# Reading a Helical Binding Site: Worked Mutations on a Hemerythrin-Domain Binder

The target is a hemerythrin domain-containing protein from Rubrivivax sp.; such domains are helical bundles, best known for holding a pair of iron atoms. The binder is a minibinder of 86 residues.

Target sequence: MAACHERMTRTLILLERIGAHVAAQGCDTQARDAAKDVLRYFTIAAPLHHQDEELHVFPRLREEGNGELADRLLTDHREMETLWAAIVPDLEAVRDGSLPNGTLADARERWQTFATLHRHHIDAEDHDAYPSASAATPDTALRVMGEEMAGRRRA

Starting binder sequence: NHYTKRELFNMMKDFFERKIRELGDESKLSPELRMLKRMFKVIDEEFDEVFPGDEGFREFAEYWANNYPDDEEARRIYEDVMEYLA

Predicted complex (target, then binder):
């Protein structure tokens, strides 16, 4: 299980909680700090994770004959970028305590669309892409990996 | 040789800003460069929170360098980052 996917999921849960919190309590210090954390994660860590997948996982999918899956996952990444660009102003407004009255519901709908896309995407990666990419490992690398695992068991 | 992590980040940022100025118009930024610009802004403002250790810094330097694969200055800066991490 990828540690980055766990962190990504926790951050999406935090995003949902911001929406509920602001609806009940407004943009207090807790909401502002949470918005800053979500902004930091999806501006920095998420693109780095996506680049790693695009450089090191998706090519292995194509080698295994799963090019259609690789194309769909790549499309997801571009859609996530588009959705994130639309969400940034929402969260900057929360961070700054300046969310316009009456705009929260529309913002939460955007956030839900974003979270739903990620949940579906992560599920496909965890269940389909990562196992397929492991199977595409070159023969020499597979032999070395097998020897390392056998060595650990004998140690 | 003695660069701190912050100094190396500043070198990458200064490089990026020079490249953007050469374009003359920010509306011409590719999606990749728009993303990198946003990353630089957040990192500059929240450096210690973004990079409390070195793993994320290495990942960012790689991301930045991949945007300039044939640039000699970018390669030299990246080598300085790798030396810092060694």
């Amino acid at each position: 299980m990828a540690a980055c996917h766990e962190r990504m999921t926790r951050t999406l849960i935090l995003l949902e909680r911001i929406g509920a919190h602001v609806a009940a309590q407004g943009c207090d210090t807790q909401a502002r700090d949470a918005a800053k954390d979500v902004l930091r994660y999806f501006t920095i860590a998420a693109p780095l994770h996506h680049q790693d997948e695009e450089l090191h996982v998706f090519p292995r999918l194509r080698e295994e004959g799963n090019g259609e899956l690789a194309d769909r996952l790549l499309t997801d990444h571009r859609e996530m970028e588009t959705l994130w660009a639309a969400i940034v102003p929402d969260l900057e407004a929360v961070r700054d305590g300046s969310l316009p009255n009456g705009t929260l519901a529309d913002a939460r709908e955007r956030w839900q669309t974003f979270a739903t896309l990620h949940r579906h995407h992560i599920d496909a990666e965890d269940h389909d892409a990562y196992p397929s990419a492991s199977a595409a490992t070159p023969d020499t690398a597979l032999r070395v990996m097998g020897e390392e695992m056998a060595g650990r068991r004998r140690a | 040789n003695h660069y701190t992590k912050r100094e190396l980040f500043n070198m990458m940022k200064d490089f990026f800003e020079r490249k953007i100025r050469e374009l003359g118009d920010e509306s011409k930024l590719s999606p990749e460069l728009r993303m990198l610009k946003r990353m630089f802004k957040v990192i500059d403002e929240e450096f210690d929170e973004v990079f409390p250790g070195d793993e994320g810094f290495r990942e960012f330097a790689e991301y930045w360098a991949n945007n300039y694969p044939d640039d000699e200055e970018a390669r030299r800066i990246y080598e300085d980052v790798m030396e810092y991490l060694a």

Every structure and every binding outcome below is computed by a structure prediction model, not measured. Whether any of these designs really binds is unknown.

## The site

The target offers a mostly helical surface of mixed character. Target residues I44, P47 and L48 form a greasy strip, with T43 beside it. Positive K36 and R40 lie at one end, while Q51 and negative D52 lie further along. E81, V88, E148 and R152 come from other helices.

In the starting design, binder helix 2 lays M35, M39, V42 and I43 along the greasy strip, and R38 rests on T43. In the loop that follows, E46 pairs with target R40 and also touches K36, E49 lies against R40, and V50 covers R40 and I44. From binder helix 3, Y63 reaches P47, L48 and Q51.

Each trial changes the current lead, meaning the best design so far.

## Trial 1: G56→E

Binder residue G56 sits on helix 3. With no side chain, it only grazes target L48. The mutation introduces a long, negatively charged side chain.

Characterise the predicted binding outcome of G56→E.

Result: Improved binding is predicted, and G56→E is carried into the current lead. E56 itself makes no steady contact with the target. Instead the binder's pose shifts, and binder N66 now rests against target Q51. The contacts do not explain the gain beyond that shift.

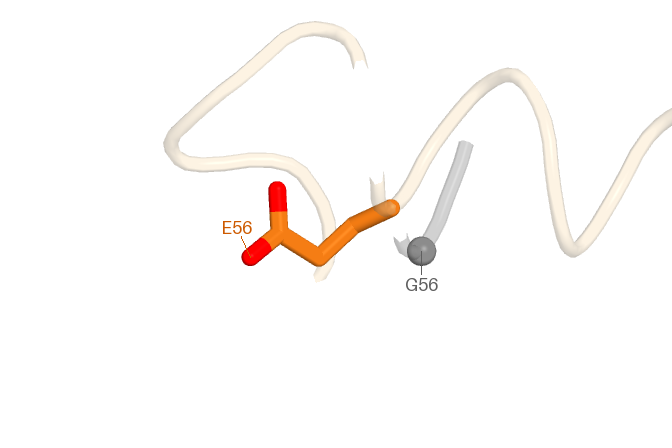
Close-up of G56→E, with the old side chain in gray and the new one in orange; no target residue, which would be blue, is close enough to be drawn. Dashes in these pictures mark polar contacts in a single prediction; the discussion ignores those that don't recur across predictions.

## Trial 2: E55→Y

Binder E55 is the neighbour of E56 on helix 3 and has no steady contact with the target. The mutation swaps a negative charge for a large aromatic ring with a hydroxyl.

Would E55→Y strengthen how the binder is predicted to grip the target?

Result: Yes, stronger binding is predicted, and E55→Y joins G56→E in the current lead. Y55 gains no steady contact of its own, and two contacts elsewhere disappear: binder R38 with target T43, and binder N66 with Q51. The listed contacts therefore leave this improvement unexplained.

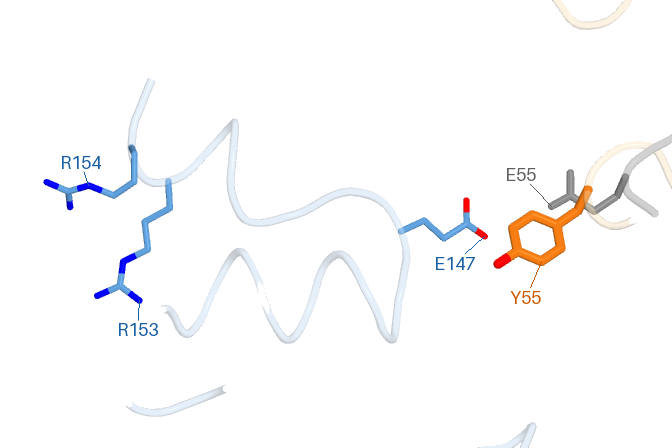
Close-up of E55→Y, with target residues E147, R153 and R154 drawn.

## Trial 3: Y63→V

Binder Y63, on helix 3, lies against target L48 and Q51. Valine is also hydrophobic, but it is much smaller and has no ring.

Is Y63→V expected to increase the affinity of the binder for the target?

Result: No; a large decrease is expected, and the current lead stands. V63 still touches L48 and Q51, but binder M35 loses E81 and binder N66 loses a hydrogen bond to Q51. A likely reason is size: valine offers less surface than the tyrosine ring over the same two residues.

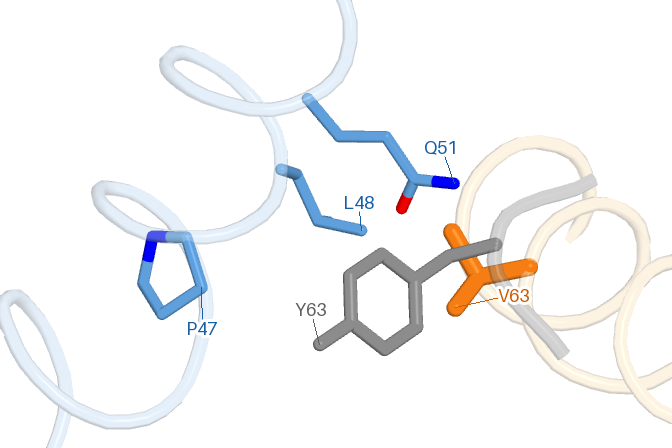
Close-up of Y63→V, with target residues P47, L48 and Q51 drawn.

## Trial 4: V42→W

Binder V42, on helix 2, is in the middle of the interface, touching target R40, T43 and I44. Tryptophan is the bulkiest side chain available.

What verdict would you give V42→W for predicted binding to the target?

Result: Unfavourable; predicted binding falls a long way, and the current lead is unchanged. The model finds no placement it can trust for this variant, so no new contacts can be read. Tryptophan is probably too large for a position that valine fills closely.

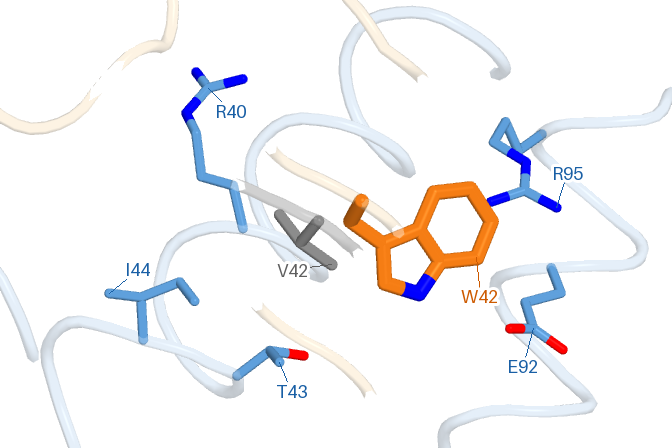
Close-up of V42→W, the variant laid onto the earlier design's pose, with target residues R40, T43, I44, E92 and R95 drawn.

## Trial 5: M39→F and I43→F

Two helix 2 residues change together. Binder M39 touches target T43, I44 and P47, and binder I43 touches I44. Both mutations keep the surface hydrophobic but replace flexible or branched chains with flat, rigid rings.

Quick question: do M39→F and I43→F make the binder bind the target better, as predicted?

Result: No, it is predicted to bind far worse, and the current lead stays. Again the modelled pose is too uncertain to yield contacts. Two added rings may crowd this strip, but the pair was tried together, so neither mutation can be singled out.

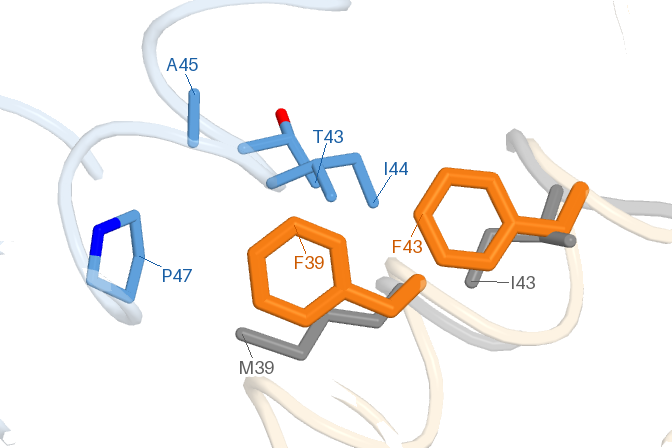
Close-up of M39→F and I43→F, the variant laid onto the earlier design's pose, with target residues T43, I44, A45 and P47 drawn.

## Trial 6: V42→A

Position 42 returns, this time with a smaller residue. Binder V42 touches target R40, T43 and I44; alanine keeps the hydrophobic character but trims the side chain to a single methyl group.

Should V42→A be avoided?

Result: Yes, predicted binding drops sharply, and V42 remains in the current lead. A42 keeps only I44, and binder E49 loses R40. Two gains, binder M39 on L48 and a salt bridge from binder E56 to R154, do not make up for it. Alanine is probably too small to cover what valine covers.

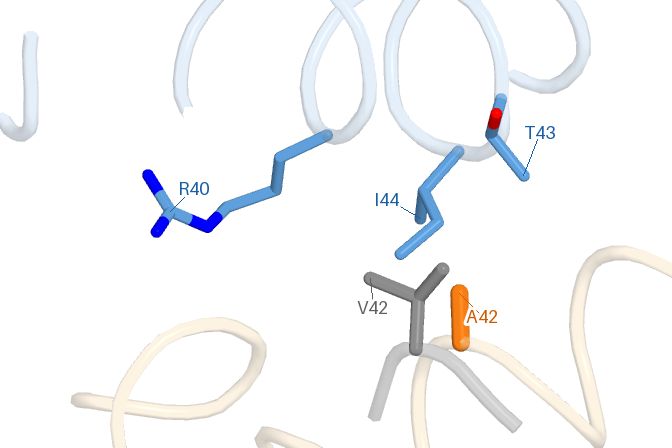
Close-up of V42→A, with target residues R40, T43 and I44 drawn.

## Trial 7: V42→T and Y63→T

Threonine goes into two positions at once. Binder V42 on helix 2 touches target R40, T43 and I44, while binder Y63 on helix 3 touches L48 and Q51. At 42 the size barely changes but a hydroxyl appears; at 63 the ring is lost.

Characterise the predicted binding outcome of V42→T with Y63→T.

Result: Strongly impaired binding is predicted, and neither mutation is kept. No dependable pose emerges, so the new contacts are unknown. Losing greasy surface at both sites is a plausible cause, though the trial cannot divide the blame.

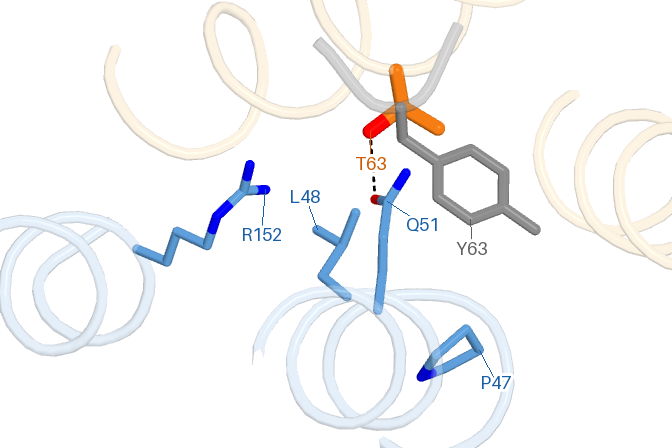
Close-up of Y63→T, with target residues P47, L48, Q51 and R152 drawn.

## Trial 8: E59→D

Binder E59, on helix 3, rests on target L48 but brings its negative charge close to D52, which is also negative. Aspartate keeps the charge on a shorter side chain.

Would E59→D strengthen the predicted grip on the target?

Result: No, the grip is predicted to weaken greatly, and the current lead keeps E59. The model gives no reliable pose, so D59 has no contacts to report. What can be said is that the mutation does not remove the negative charge facing D52.

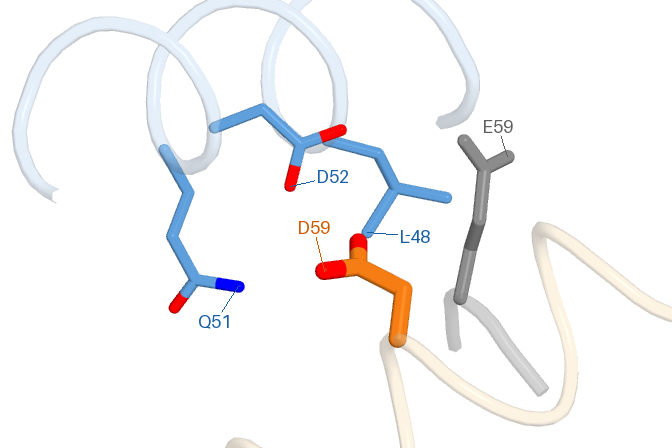
Close-up of E59→D, the variant laid onto the earlier design's pose, with target residues L48, Q51 and D52 drawn.

## Trial 9: E32→R and E59→A

Binder E32, on helix 2, has no steady contact with the target, and here its charge is reversed. Binder E59 still touches target L48 with its charge near D52; alanine removes both the charge and most of the side chain.

Is this pair expected to increase the affinity of the binder for the target?

Result: Yes, an increase is expected, and both mutations join the current lead alongside G56→E and E55→Y. R32 still touches nothing steadily. A59 keeps L48, and its backbone hydrogen-bonds to Q51. Binder Y55 now hydrogen-bonds to D52, and the backbone of binder Y63 bonds to Q51. Relief of the repulsion at D52 is a likely contributor, but the pair was not separated.

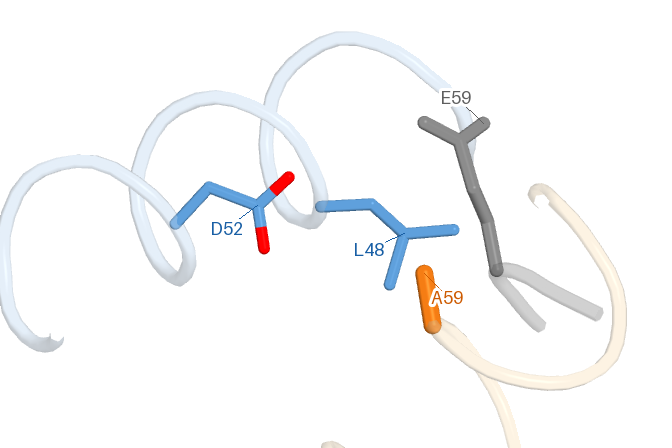
Close-up of E59→A, with target residues L48 and D52 drawn.

## Trial 10: R38→M

Binder R38, on helix 2, lies against target T43 and V88. Methionine is also long and flexible, but it is uncharged and hydrophobic.

What verdict would you give R38→M for predicted binding to the target?

Result: Unfavourable; predicted binding goes down, and R38 stays. M38 keeps both T43 and V88. Binder M39 even gains L48, and binder K41 gains a salt bridge with E92. The contacts do not account for the loss; the missing positive charge may matter in a way they do not show.

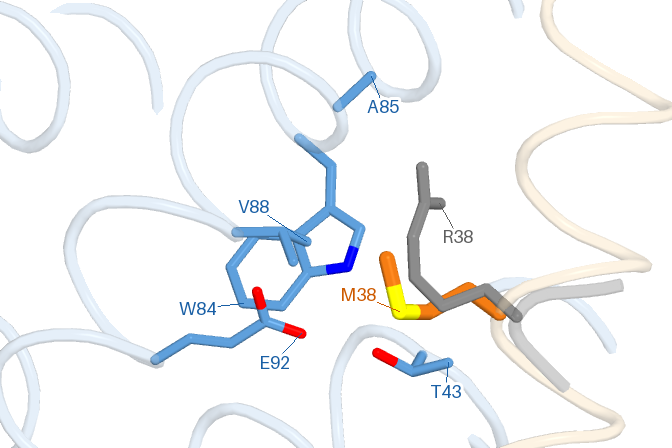
Close-up of R38→M, with target residues T43, W84, A85, V88 and E92 drawn.

## Trial 11: V42→Y

Binder V42 still covers target R40, T43 and I44 from helix 2. Tyrosine adds a ring and a polar hydroxyl.

Quick question: does V42→Y make the binder bind the target better, as predicted?

Result: No, it is predicted to bind worse, and the current lead keeps valine. Y42 touches L39, T43 and I44 and hydrogen-bonds to E92, while binder E46 gains a salt bridge with K36. In exchange, residue 42 and binder E49 both lose R40, and binder M39 loses I44. The larger side chain probably disturbs its neighbours more than its new bond repays.

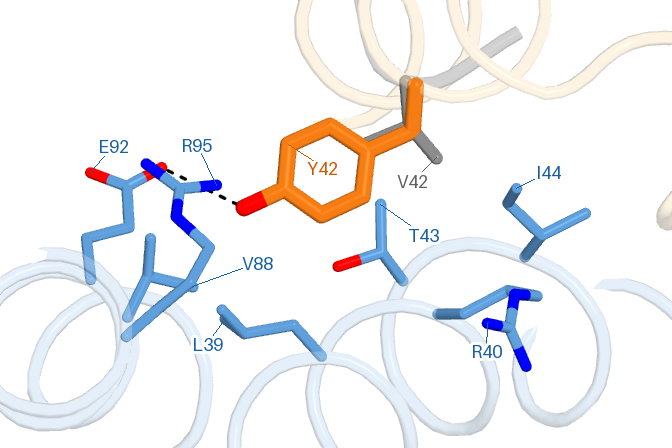
Close-up of V42→Y, with target residues L39, R40, T43, I44, V88, E92 and R95 drawn.

## Trial 12: E46→Q

Binder E46, in the loop after helix 2, touches target K36 and R40 and forms a salt bridge with R40. Glutamine has nearly the same size and shape but no charge.

Should E46→Q be avoided?

Result: Yes, predicted binding drops, and E46 is retained. Q46 still touches K36 and hydrogen-bonds to R40, but the salt bridge is gone, and binder R38 loses V88. The likely reason is charge: a neutral side chain answers two positive target residues less well than a negative one.

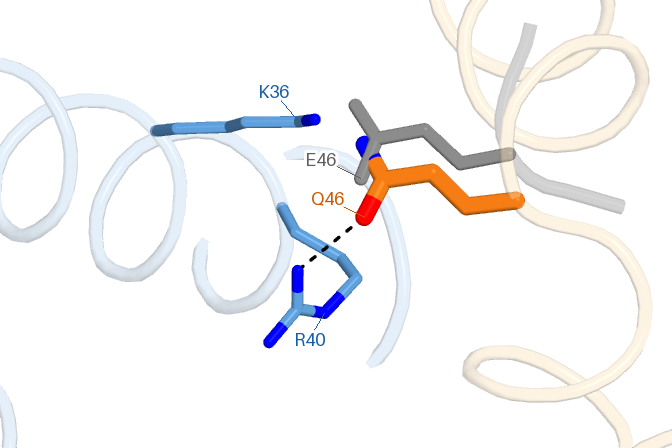
Close-up of E46→Q, with target residues K36 and R40 drawn.

## Trial 13: E56→A

Binder E56, gained in the first trial, now lies against target R152 from helix 3. Alanine removes its charge and its reach.

Characterise the predicted binding outcome of E56→A.

Result: Strongly impaired binding is predicted, and E56 stays. A56 has no steady contact with the target. Neighbouring binder Y55 also loses its hydrogen bond to D52 and its contact with E148. That knock-on loss at Y55 may account for part of the drop.

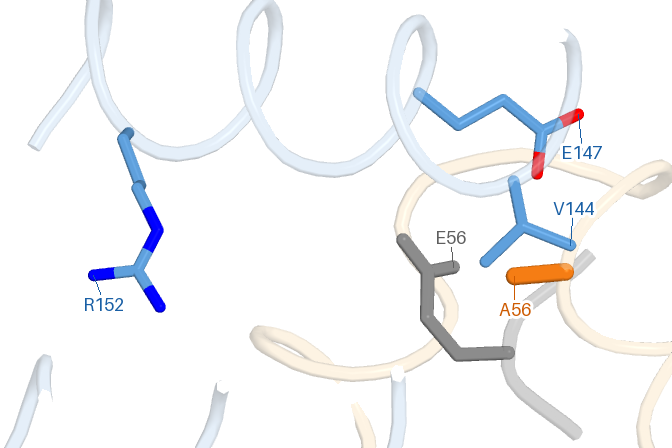
Close-up of E56→A, with target residues V144, E147 and R152 drawn.

## Trial 14: V50→S

Binder V50, in the loop, covers target R40 and I44. Serine is smaller and polar.

Would V50→S strengthen the predicted grip on the target?

Result: No, the grip is predicted to weaken greatly, and V50 is kept. S50 has no steady contact with the target, and binder E49 loses R40 as well. A small polar side chain is probably a poor partner for greasy I44.

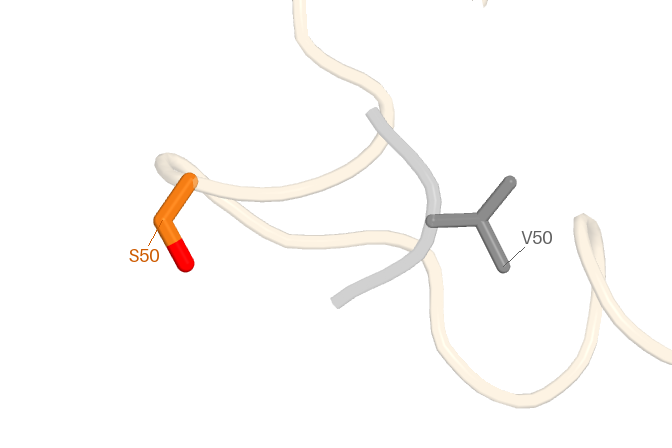
Close-up of V50→S, the old binder laid onto the new pose; no target residue is close enough to be drawn.

## Trial 15: E46→R and Y55→W

Binder E46, in the loop, touches target K36 and R40 and has its salt bridge with R40; arginine reverses its charge. Binder Y55, on helix 3, hydrogen-bonds to D52 and lies against E148 and R152; tryptophan is a larger aromatic.

Is this pair expected to increase the affinity of the binder for the target?

Result: No; a large decrease is expected, and neither mutation is carried forward. R46 now sits near K36 and R40 with a matching positive charge, and W55 touches only E147. Binder V42 and E49 both lose R40, and the backbone bond from Y63 to Q51 disappears. Repulsion at position 46 is a likely cause, but the share owed to W55 is unknown.

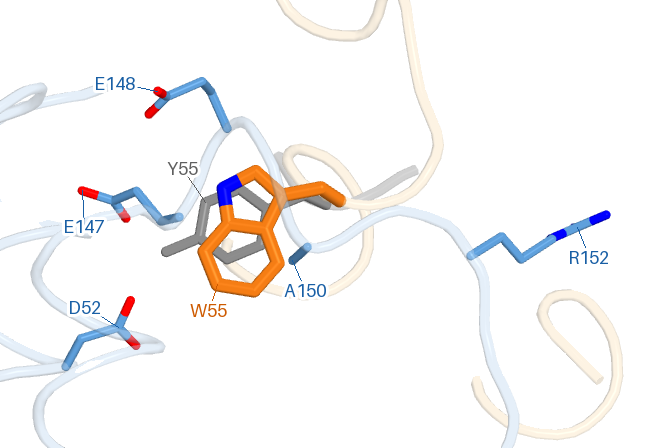
Close-up of Y55→W, with target residues D52, E147, E148, A150 and R152 drawn.

## Trial 16: E49→I

Binder E49, in the loop, lies against target R40. Isoleucine gives up the negative charge for a greasy, branched side chain.

What verdict would you give E49→I for predicted binding to the target?

Result: Unfavourable; predicted binding goes down, and E49 remains. I49 still touches R40. Binder E46 gains a salt bridge with K36 and binder P52 meets R154, but binder M35 loses E81 and Y55 loses E148. Contact with R40 survives without the opposite charge, which is the likeliest loss.

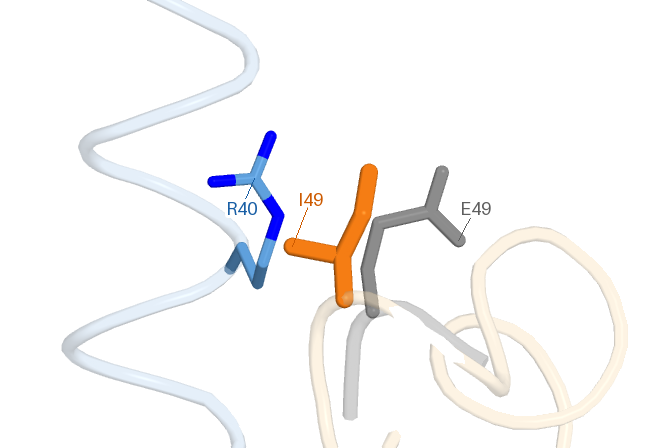
Close-up of E49→I, with target residue R40 drawn.

## Trial 17: E56→G and Y63→F

Binder E56 lies against target R152. Binder Y63 touches L48 and Q51, and its backbone bonds to Q51. Here 56 returns to glycine, while phenylalanine keeps the ring at 63 and drops only the hydroxyl.

Quick question: do E56→G and Y63→F make the binder bind the target better, as predicted?

Result: No, predicted binding stays about the same, so the current lead is kept. G56 only grazes L48, while F63 preserves every contact of Y63. Binder M39 trades P47 for L48, and E49 forms a salt bridge with R40. The ring at 63 seems to matter more than its hydroxyl, although a loss at one position could be hiding a gain at the other.

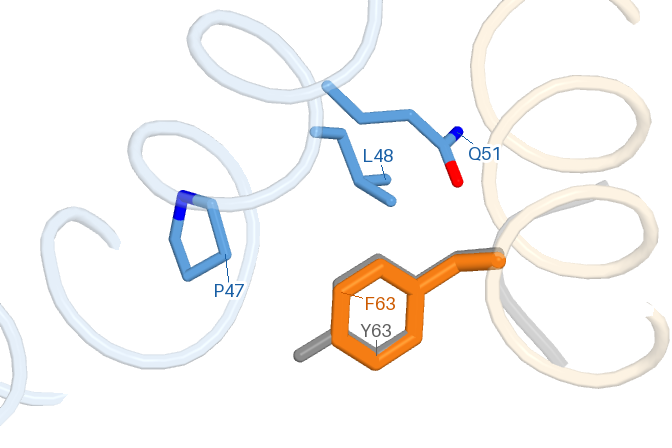
Close-up of Y63→F, with target residues P47, L48 and Q51 drawn.

## Trial 18: E56→D

Binder E56 lies against target R152. Aspartate carries the same charge on a shorter side chain.

Should E56→D be avoided?

Result: Yes, predicted binding drops, and E56 stays. D56 makes only faint contact with L48 and R152, and binder M39 loses P47. The shorter reach towards R152 is a plausible reason, since the charge itself is unchanged.

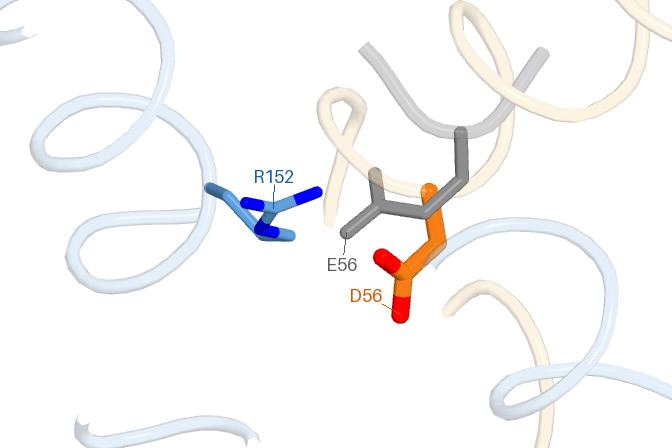
Close-up of E56→D, with target residue R152 drawn.

## The best design

The overall best is the lead established in trial 9. It carries G56→E, E55→Y, E32→R and E59→A, and is predicted to bind far better than the starting design.

Final binder sequence: NHYTKRELFNMMKDFFERKIRELGDESKLSPRLRMLKRMFKVIDEEFDEVFPGDYEFRAFAEYWANNYPDDEEARRIYEDVMEYLA

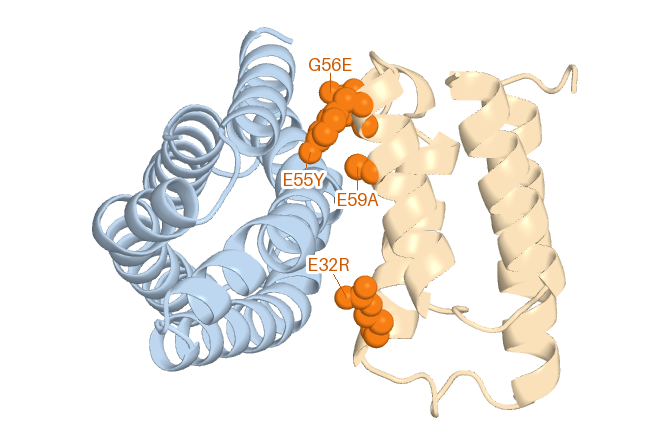
The whole final complex, with the target in pale blue, the binder in pale orange, and the side chains that differ from the start as orange spheres.

## What this target wants from a binder

The predictions favor a compact greasy core against target T43, I44, P47 and L48. Binder position 42 is the most closely tested: valine outranks smaller alanine and larger tyrosine and tryptophan, so a medium-sized hydrophobic side chain is favored there. Position 50 also favors a hydrophobic residue over serine. M39 and I43 belong to this core, but they were changed only together, so their separate needs remain open.

Position 63 favors an aromatic ring over L48 and Q51. Valine is predicted to cost a great deal, while phenylalanine appears tolerable, with the caution that it was tried alongside a change at 56.

Near target K36 and R40, negative side chains are favored at 46 and 49. Neutral replacements lower predicted binding at both, and a positive one at 46 is best avoided, though it was tested only with a second mutation. Arginine is favored over methionine at 38, for reasons the contacts leave unclear.

Around target D52, the predictions favor avoiding extra negative charge. Alanine at 59 fits that idea, though its gain came together with E32→R. Tyrosine at 55 is favored over glutamate and, in the final design, hydrogen-bonds to D52. Glutamate at 56 lies near R152 and outranks alanine and aspartate, yet glycine held level when paired with phenylalanine at 63, so its value depends on context.